Client: The target is a STAS domain-containing protein: MPDTWGLARTAEGLFAHGEIDLATADPFEERASEAVMKAAGSSVLIDLSGVTFMDSSGMRALIRVLELRSGKSLIVQPSRQVFMLLQLVALTDGVLPNVEILEPPLLDRPPVPD

The starting minibinder is: PSEKVKELFKEYLELIREGKEEEAIEVKKEIIKEVQENGDSLEAISEFIKELLKEYPGLKFIEELSDIALEIKLQQQ

Predicted complex (target, then binder):
């Protein structure tokens, strides 16, 4: 079956796309955590601008990635939908001191071709 | 949100802190029921969660409060 989501490592960190829900949250958490831990710099871009859907399972997975003790500064680029969820749960207000949440782009970023 | 909902949220988080999972589940059900019956807005709930996280910091509380907020959102359509 075709994958409903994907994640690629980038020079700045990672880019994820698609739907992060009950079926995909665990592999998302695993892959994103690995990318954060293996990123070369002291800052990691977690680019979620291609994520078109996220539910409570996806949000829990994302929170766990953001709480990794990597020693790095994390910069989150949300899609519009992910940003609205982060606002709802009050995470855009500096609750996680090593994490910066950017405003969503005007248009969600399309998936990166393999 | 209503004063009853605020009290239930604090009771919930105290039970989580004490590791009393089954009691916490029942209080969570009461929160959702009271929000539904009182018509507390998601915006009011979100602002109260922000205040709660100042008093109850840490990943466990963030996860539990996020679950409640998202469940309330789902039920209000």
């Amino acid at each position: 079956m075709p994958d409903t989501w994907g994640l690629a490592r980038t020079a700045e960190g990672l880019f994820a796309h698609g739907e992060i829900d009950l079926a995909t949250a665990d592999p998302f958490e695993e892959r994103a955590s690995e990318a954060v831990m293996k990123a070369a710099g002291s800052s990691v871009l977690i680019d979620l601008s291609g994520v078109t859907f996220m539910d409570s399972s996806g949000m829990r997975a994302l929170i766990r990635v953001l709480e990794l003790r990597s020693g790095k500064s994390l910069i989150v680029q949300p899609s519009r939908q992910v940003f609205m969820l982060l606002q709802l749960v009050a995470l855009t207000d500096g609750v996680l001191p090593n994490v910066e949440i950017l405003e969503p782009p005007l248009l969600d970023r399309p998936p990166v071709p393999d | 949100p209503s004063e009853k909902v605020k009290e239930l949220f604090k009771e919930y988080l105290e039970l989580i802190r004490e590791g009393k999972e089954e009691e916490a589940i029942e209080v969570k059900k009461e929160i959702i029921k009271e929000v539904q019956e009182n018509g507390d807005s998601l915006e009011a709930i979100s602002e109260f969660i922000k205040e709660l996280l100042k008093e109850y910091p840490g990943l466990k509380f963030i996860e539990e409060l996020s679950d409640i907020a998202l469940e309330i959102k789902l039920q209000q359509q």

Where do they meet?

Consultant: Every structure and binding verdict here is computed, not measured. The binder's third and fourth helices cover a target patch where hydrophobic Met59, Ile63, Leu85, Leu88, Val89 and Leu91 lie beside charged residues. Binder Lys50, Glu63 and Asp67 form salt bridges with target Asp93, Arg64 and Arg60, respectively, and binder Ser46 hydrogen-bonds to the backbone of target Leu88.

Client: What does Ala69Val do in the binder's fourth helix?

Consultant: Predicted binding is essentially unchanged. Valine keeps alanine's contact with target Leu88 and adds Val89, to no evident benefit. The start remains the running best.

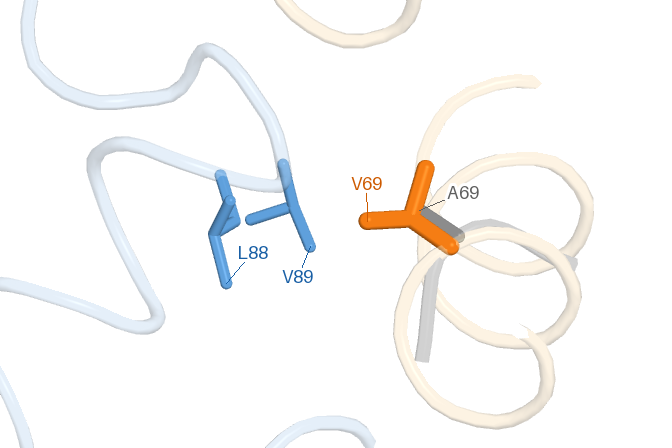
Ala69Val beside target Leu88 and Val89, with the old side chain gray, the new one orange and target residues blue. Here and below, any dashes link polar atoms that lie close in one sampled model; the description keeps to bonds found in a majority of the models.

Client: And Leu74Gln, further along that helix?

Consultant: It scores about level with the start. Neither side chain makes lasting contact with the target.

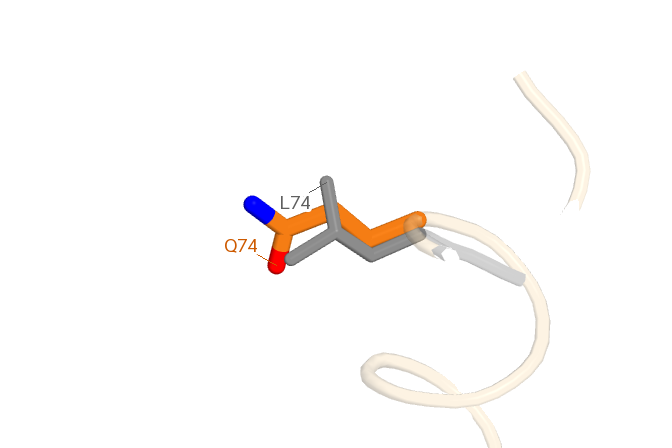
Leu74Gln, with no target residue close enough to draw.

Client: What about Glu63Leu, in the same helix?

Consultant: This design scores far above the start and becomes the running best. Glutamate lies against target Arg60 and pairs with Arg64. Leucine gives up that salt bridge, keeps Arg60 and gains target Ile63. The spot probably suits a nonpolar group that can cover isoleucine and arginine's hydrocarbon stem.

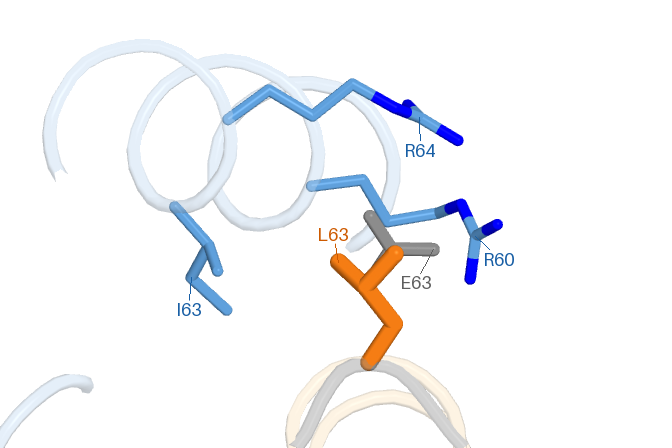
Glu63Leu with target Arg60, Ile63 and Arg64.

Client: Suppose it also takes Ile49Phe in helix three and Ile62Tyr in helix four?

Consultant: The pair is strongly disfavored by the calculation. Binder Ile49 only grazes target Leu88, Val89 and Ala90, while binder Ile62 rests on target Ile63 and Leu91. The variant cannot be placed reliably. The rings may crowd the interface, but neither mutation can be blamed separately.

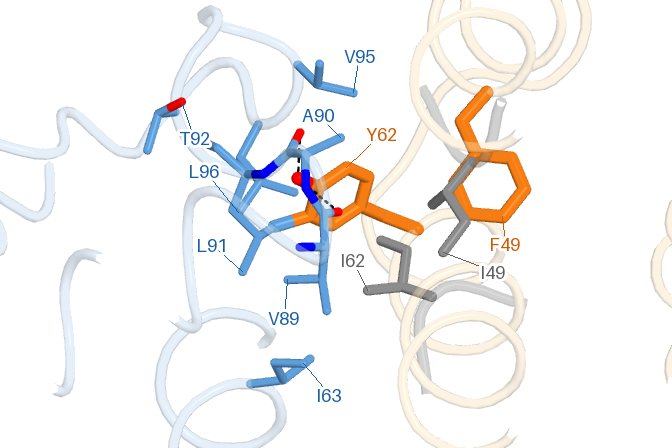
Ile62Tyr and Ile49Phe with target residues including Ile63, Val89, Ala90 and Leu91.

Client: How about Leu42Phe in helix three with Leu63Phe?

Consultant: Predicted binding is greatly reduced. In the running best, Leu42 covers target Leu88, and Leu63 covers target Arg60 and Ile63. With both phenylalanines, no dependable binding arrangement emerges. Excess bulk at either position is a possible cause.

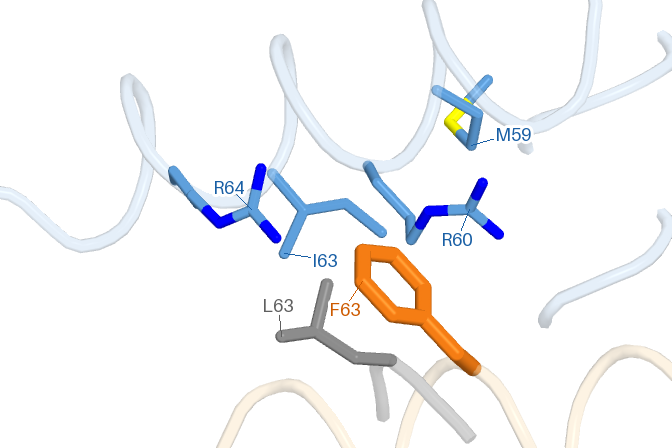
Leu63Phe with target Met59, Arg60, Ile63 and Arg64.

Client: And Leu53Tyr in helix three with Leu70Ile in helix four?

Consultant: This design is far superior by the score, so both mutations join Glu63Leu in the running best. Binder Leu53 touches only target Val95; tyrosine adds Ala90 and Leu91 and hydrogen-bonds to the backbone of Val89. At binder position 70, isoleucine keeps target Ser56, Met59 and Leu85 and adds Val89. Tyrosine plausibly suits a loop offering both nonpolar side chains and exposed backbone, though the credit cannot be divided here.

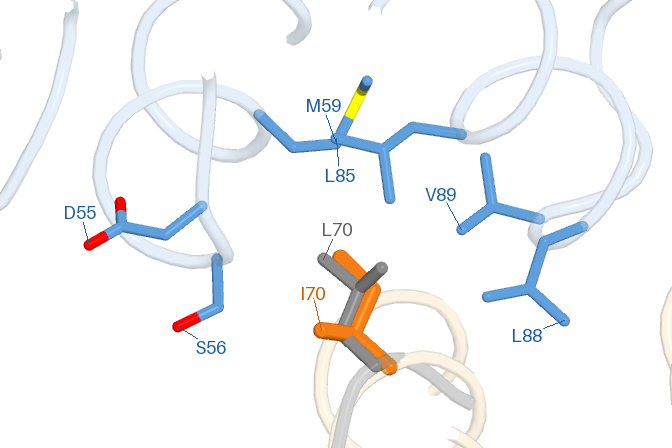
Leu70Ile with target residues including Ser56, Met59, Leu85 and Val89.

Client: What does Ile62Leu do on that background?

Consultant: It roughly ties, so Ile62 stays. Leucine keeps target Ile63 and trades Leu91 for Glu67 and Leu96, apparently an even exchange between side chains of equal size.

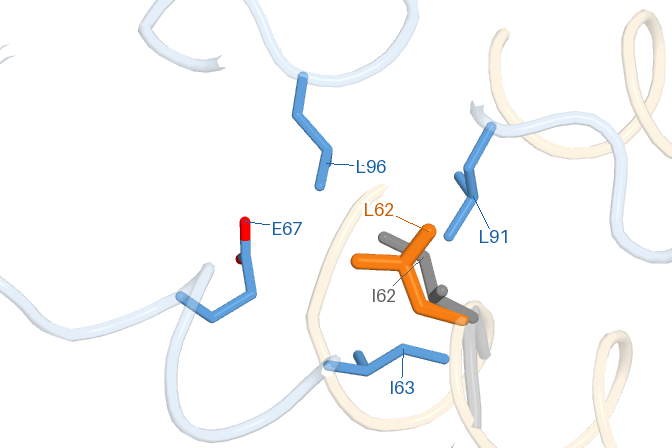
Ile62Leu with target Ile63, Glu67, Leu91 and Leu96.

Client: And Asp67Leu, in helix four?

Consultant: It scores far below the running best. Aspartate lies against target Arg60 and forms a salt bridge that leucine cannot make. The variant's placement is uncertain, but losing that charge pair is a likely explanation.

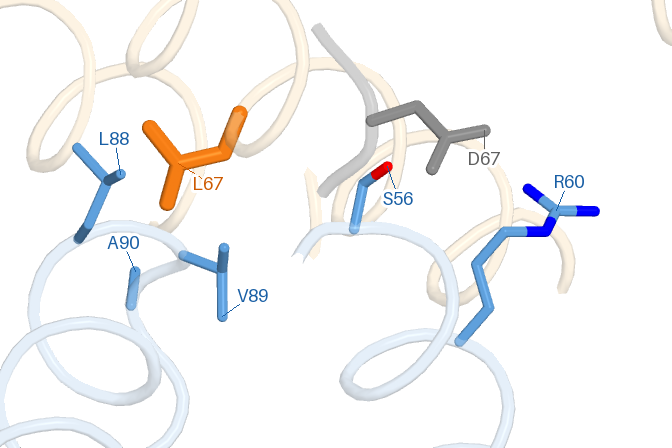
Asp67Leu laid onto the earlier design's pose, with target residues including Ser56 and Arg60.

Client: What about Lys10Arg, in helix one?

Consultant: The calculation has no real preference. The positive charge is preserved, and neither residue steadily engages the target.

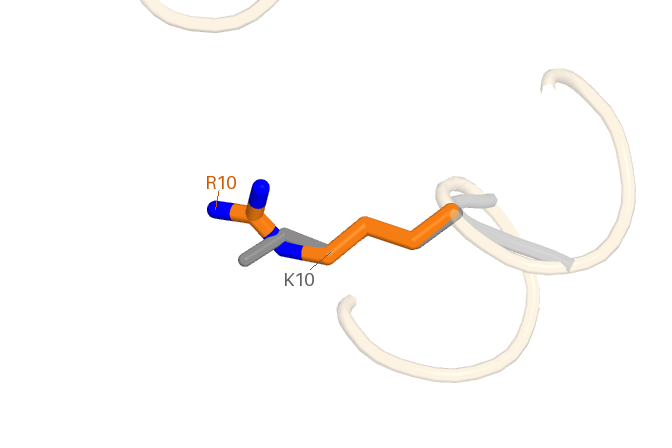
Lys10Arg, with no target residue near enough to show.

Client: And Ile25Glu, in helix two?

Consultant: Predicted binding is about the same. The position is off the interface before and after. Binder Leu59 loses contact with target Arg64, at no apparent cost.

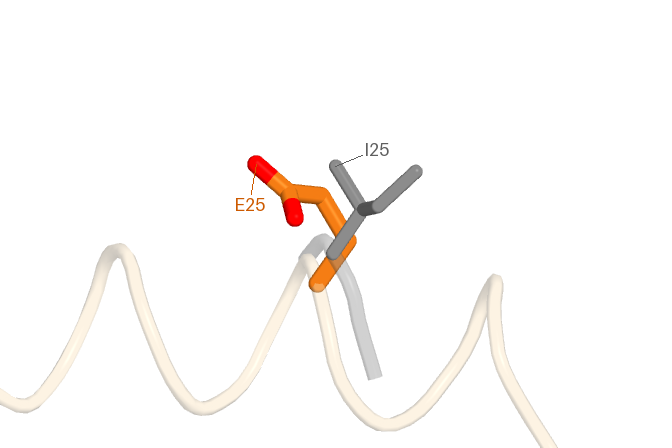
Ile25Glu, with no target residue within drawing range.

Client: How does Ser46Leu fare, in helix three?

Consultant: It is far inferior by the score. Leucine touches target Leu88 and Ala90 but forfeits serine's hydrogen bond to the Leu88 backbone, and binder Ala69 loses its contact with Leu88. A small polar side chain seems to allow a closer fit.

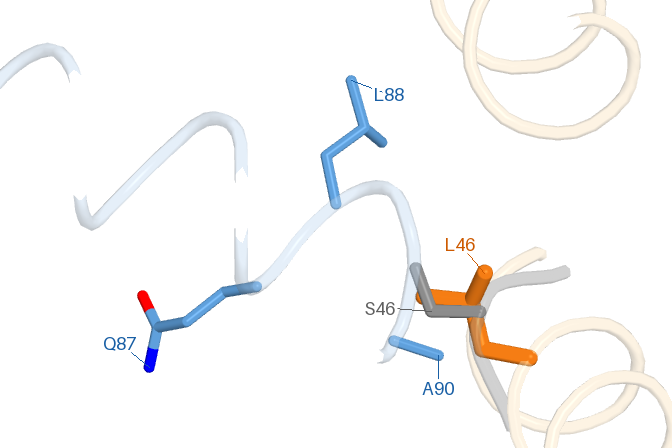
Ser46Leu with target Gln87, Leu88 and Ala90.

Client: What about Ser46Tyr with Lys50His, one turn along?

Consultant: Predicted binding is sharply reduced. Tyrosine meets target Gln87 instead of bonding to the Leu88 backbone. Histidine replaces lysine's salt bridge to target Asp93 with a backbone hydrogen bond there, and touches Ala90, Asp93 and Val95. Losing serine would fit the Ser46Leu result, but the missing salt bridge may also matter.

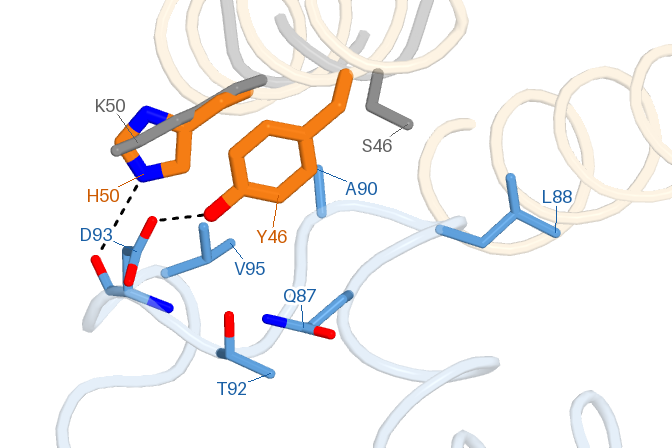
Lys50His and Ser46Tyr with target residues including Gln87, Leu88, Asp93 and Val95.

Client: And Lys73Gln, in helix four?

Consultant: It scores on a par with the running best. Both side chains lean on target Leu88, suggesting that the charge is dispensable.

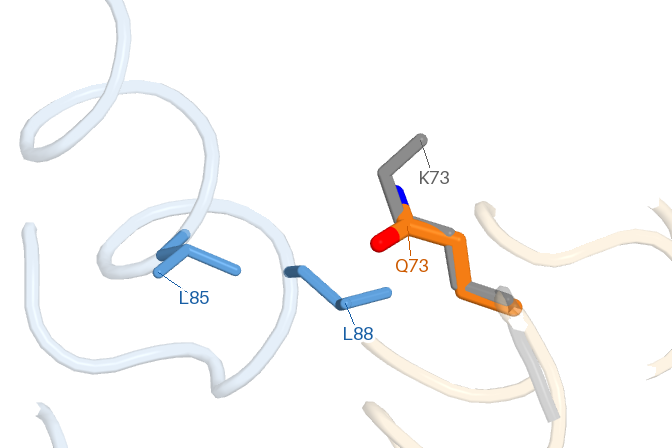
Lys73Gln with target Leu85 and Leu88.

Client: What if Ala44Gly, in helix three, accompanies Ile62Leu?

Consultant: Predicted binding is effectively unchanged. Binder position 44 makes no persistent target contact either way, and leucine again swaps target Leu91 for Glu67 and Leu96 while keeping Ile63.

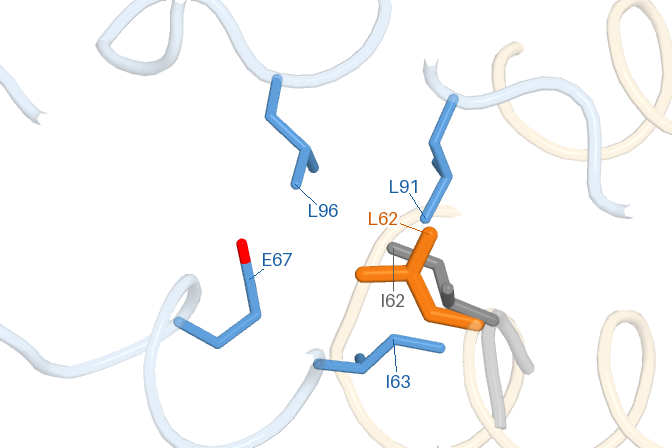
Ile62Leu beside target Ile63, Glu67, Leu91 and Leu96.

Client: And Ala44Gly with Glu26Lys, in helix two?

Consultant: The design is neither favored nor disfavored. Both positions stay off the interface. Binder Ser46 gains some packing against target Leu88, but the running best stands.

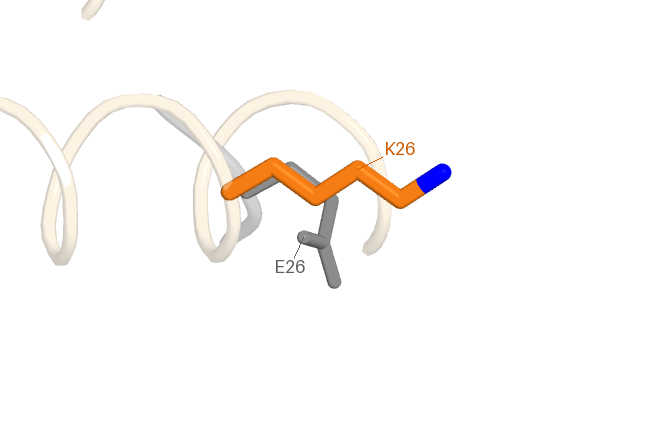
Glu26Lys, with no target residue close enough to appear.

Client: What does Tyr53Met do?

Consultant: It scores below the running best. Methionine retains target Leu91 and Val95 but loses Ala90 and the hydrogen bond to the Val89 backbone. Binder Ile62 also slips off target Leu91. This single mutation suggests that tyrosine contributes through its ring, its hydroxyl or both.

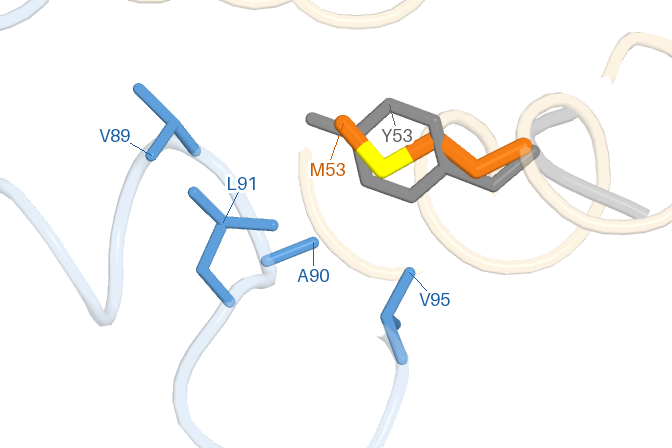
Tyr53Met with target Val89, Ala90, Leu91 and Val95.

Client: And Tyr53Phe with Ile70Arg?

Consultant: The calculation heavily disfavors it. Phenylalanine lacks the hydroxyl that bonds to target Val89, and arginine brings a long, charged side chain to isoleucine's largely nonpolar seat among target Ser56, Met59, Leu85 and Val89. Either could be responsible, and the modelled complex is too uncertain to reveal new contacts.

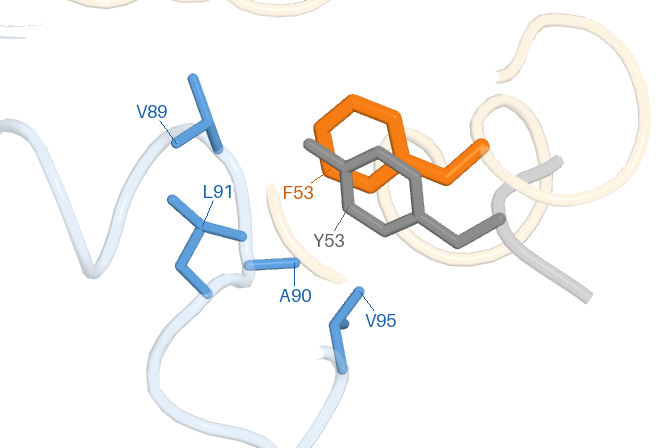
Tyr53Phe with target Val89, Ala90, Leu91 and Val95.

Client: Which design is best overall?

Consultant: The one carrying Glu63Leu, Leu53Tyr and Leu70Ile, which scores far above the start and has a confidently predicted interface: PSEKVKELFKEYLELIREGKEEEAIEVKKEIIKEVQENGDSLEAISEFIKELYKEYPGLKFILELSDIAIEIKLQQQ

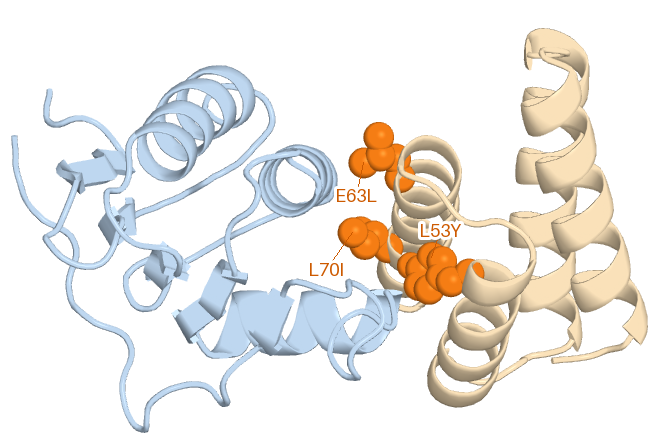
The final complex, with the target pale blue, the binder pale orange and side chains that differ from the start as orange spheres.

Client: So what does this target want from a binder?

Consultant: The predictions favor medium-sized aliphatic side chains along binder helix four: isoleucine or leucine at 62 and leucine at 63 against target Ile63, and isoleucine at 70 against target Met59, Leu85 and Val89, although that residue's own benefit is not isolated. They also favor binder Tyr53, covering the target loop and bonding to the Val89 backbone; small, polar binder Ser46, bonding to the target Leu88 backbone; and acidic binder Asp67, paired with target Arg60. Salt bridges need judging individually, since leucine is favored over the acid at 63 but not at 67.

The predictions argue against bulky replacements for Ser46 and methionine at 53. Paired mutations also suggest caution with aromatic rings at binder positions 42, 49, 62 and 63, arginine at 70, and loss of the bridge from binder Lys50 to target Asp93. The mutations away from the interface leave predicted binding about where it is.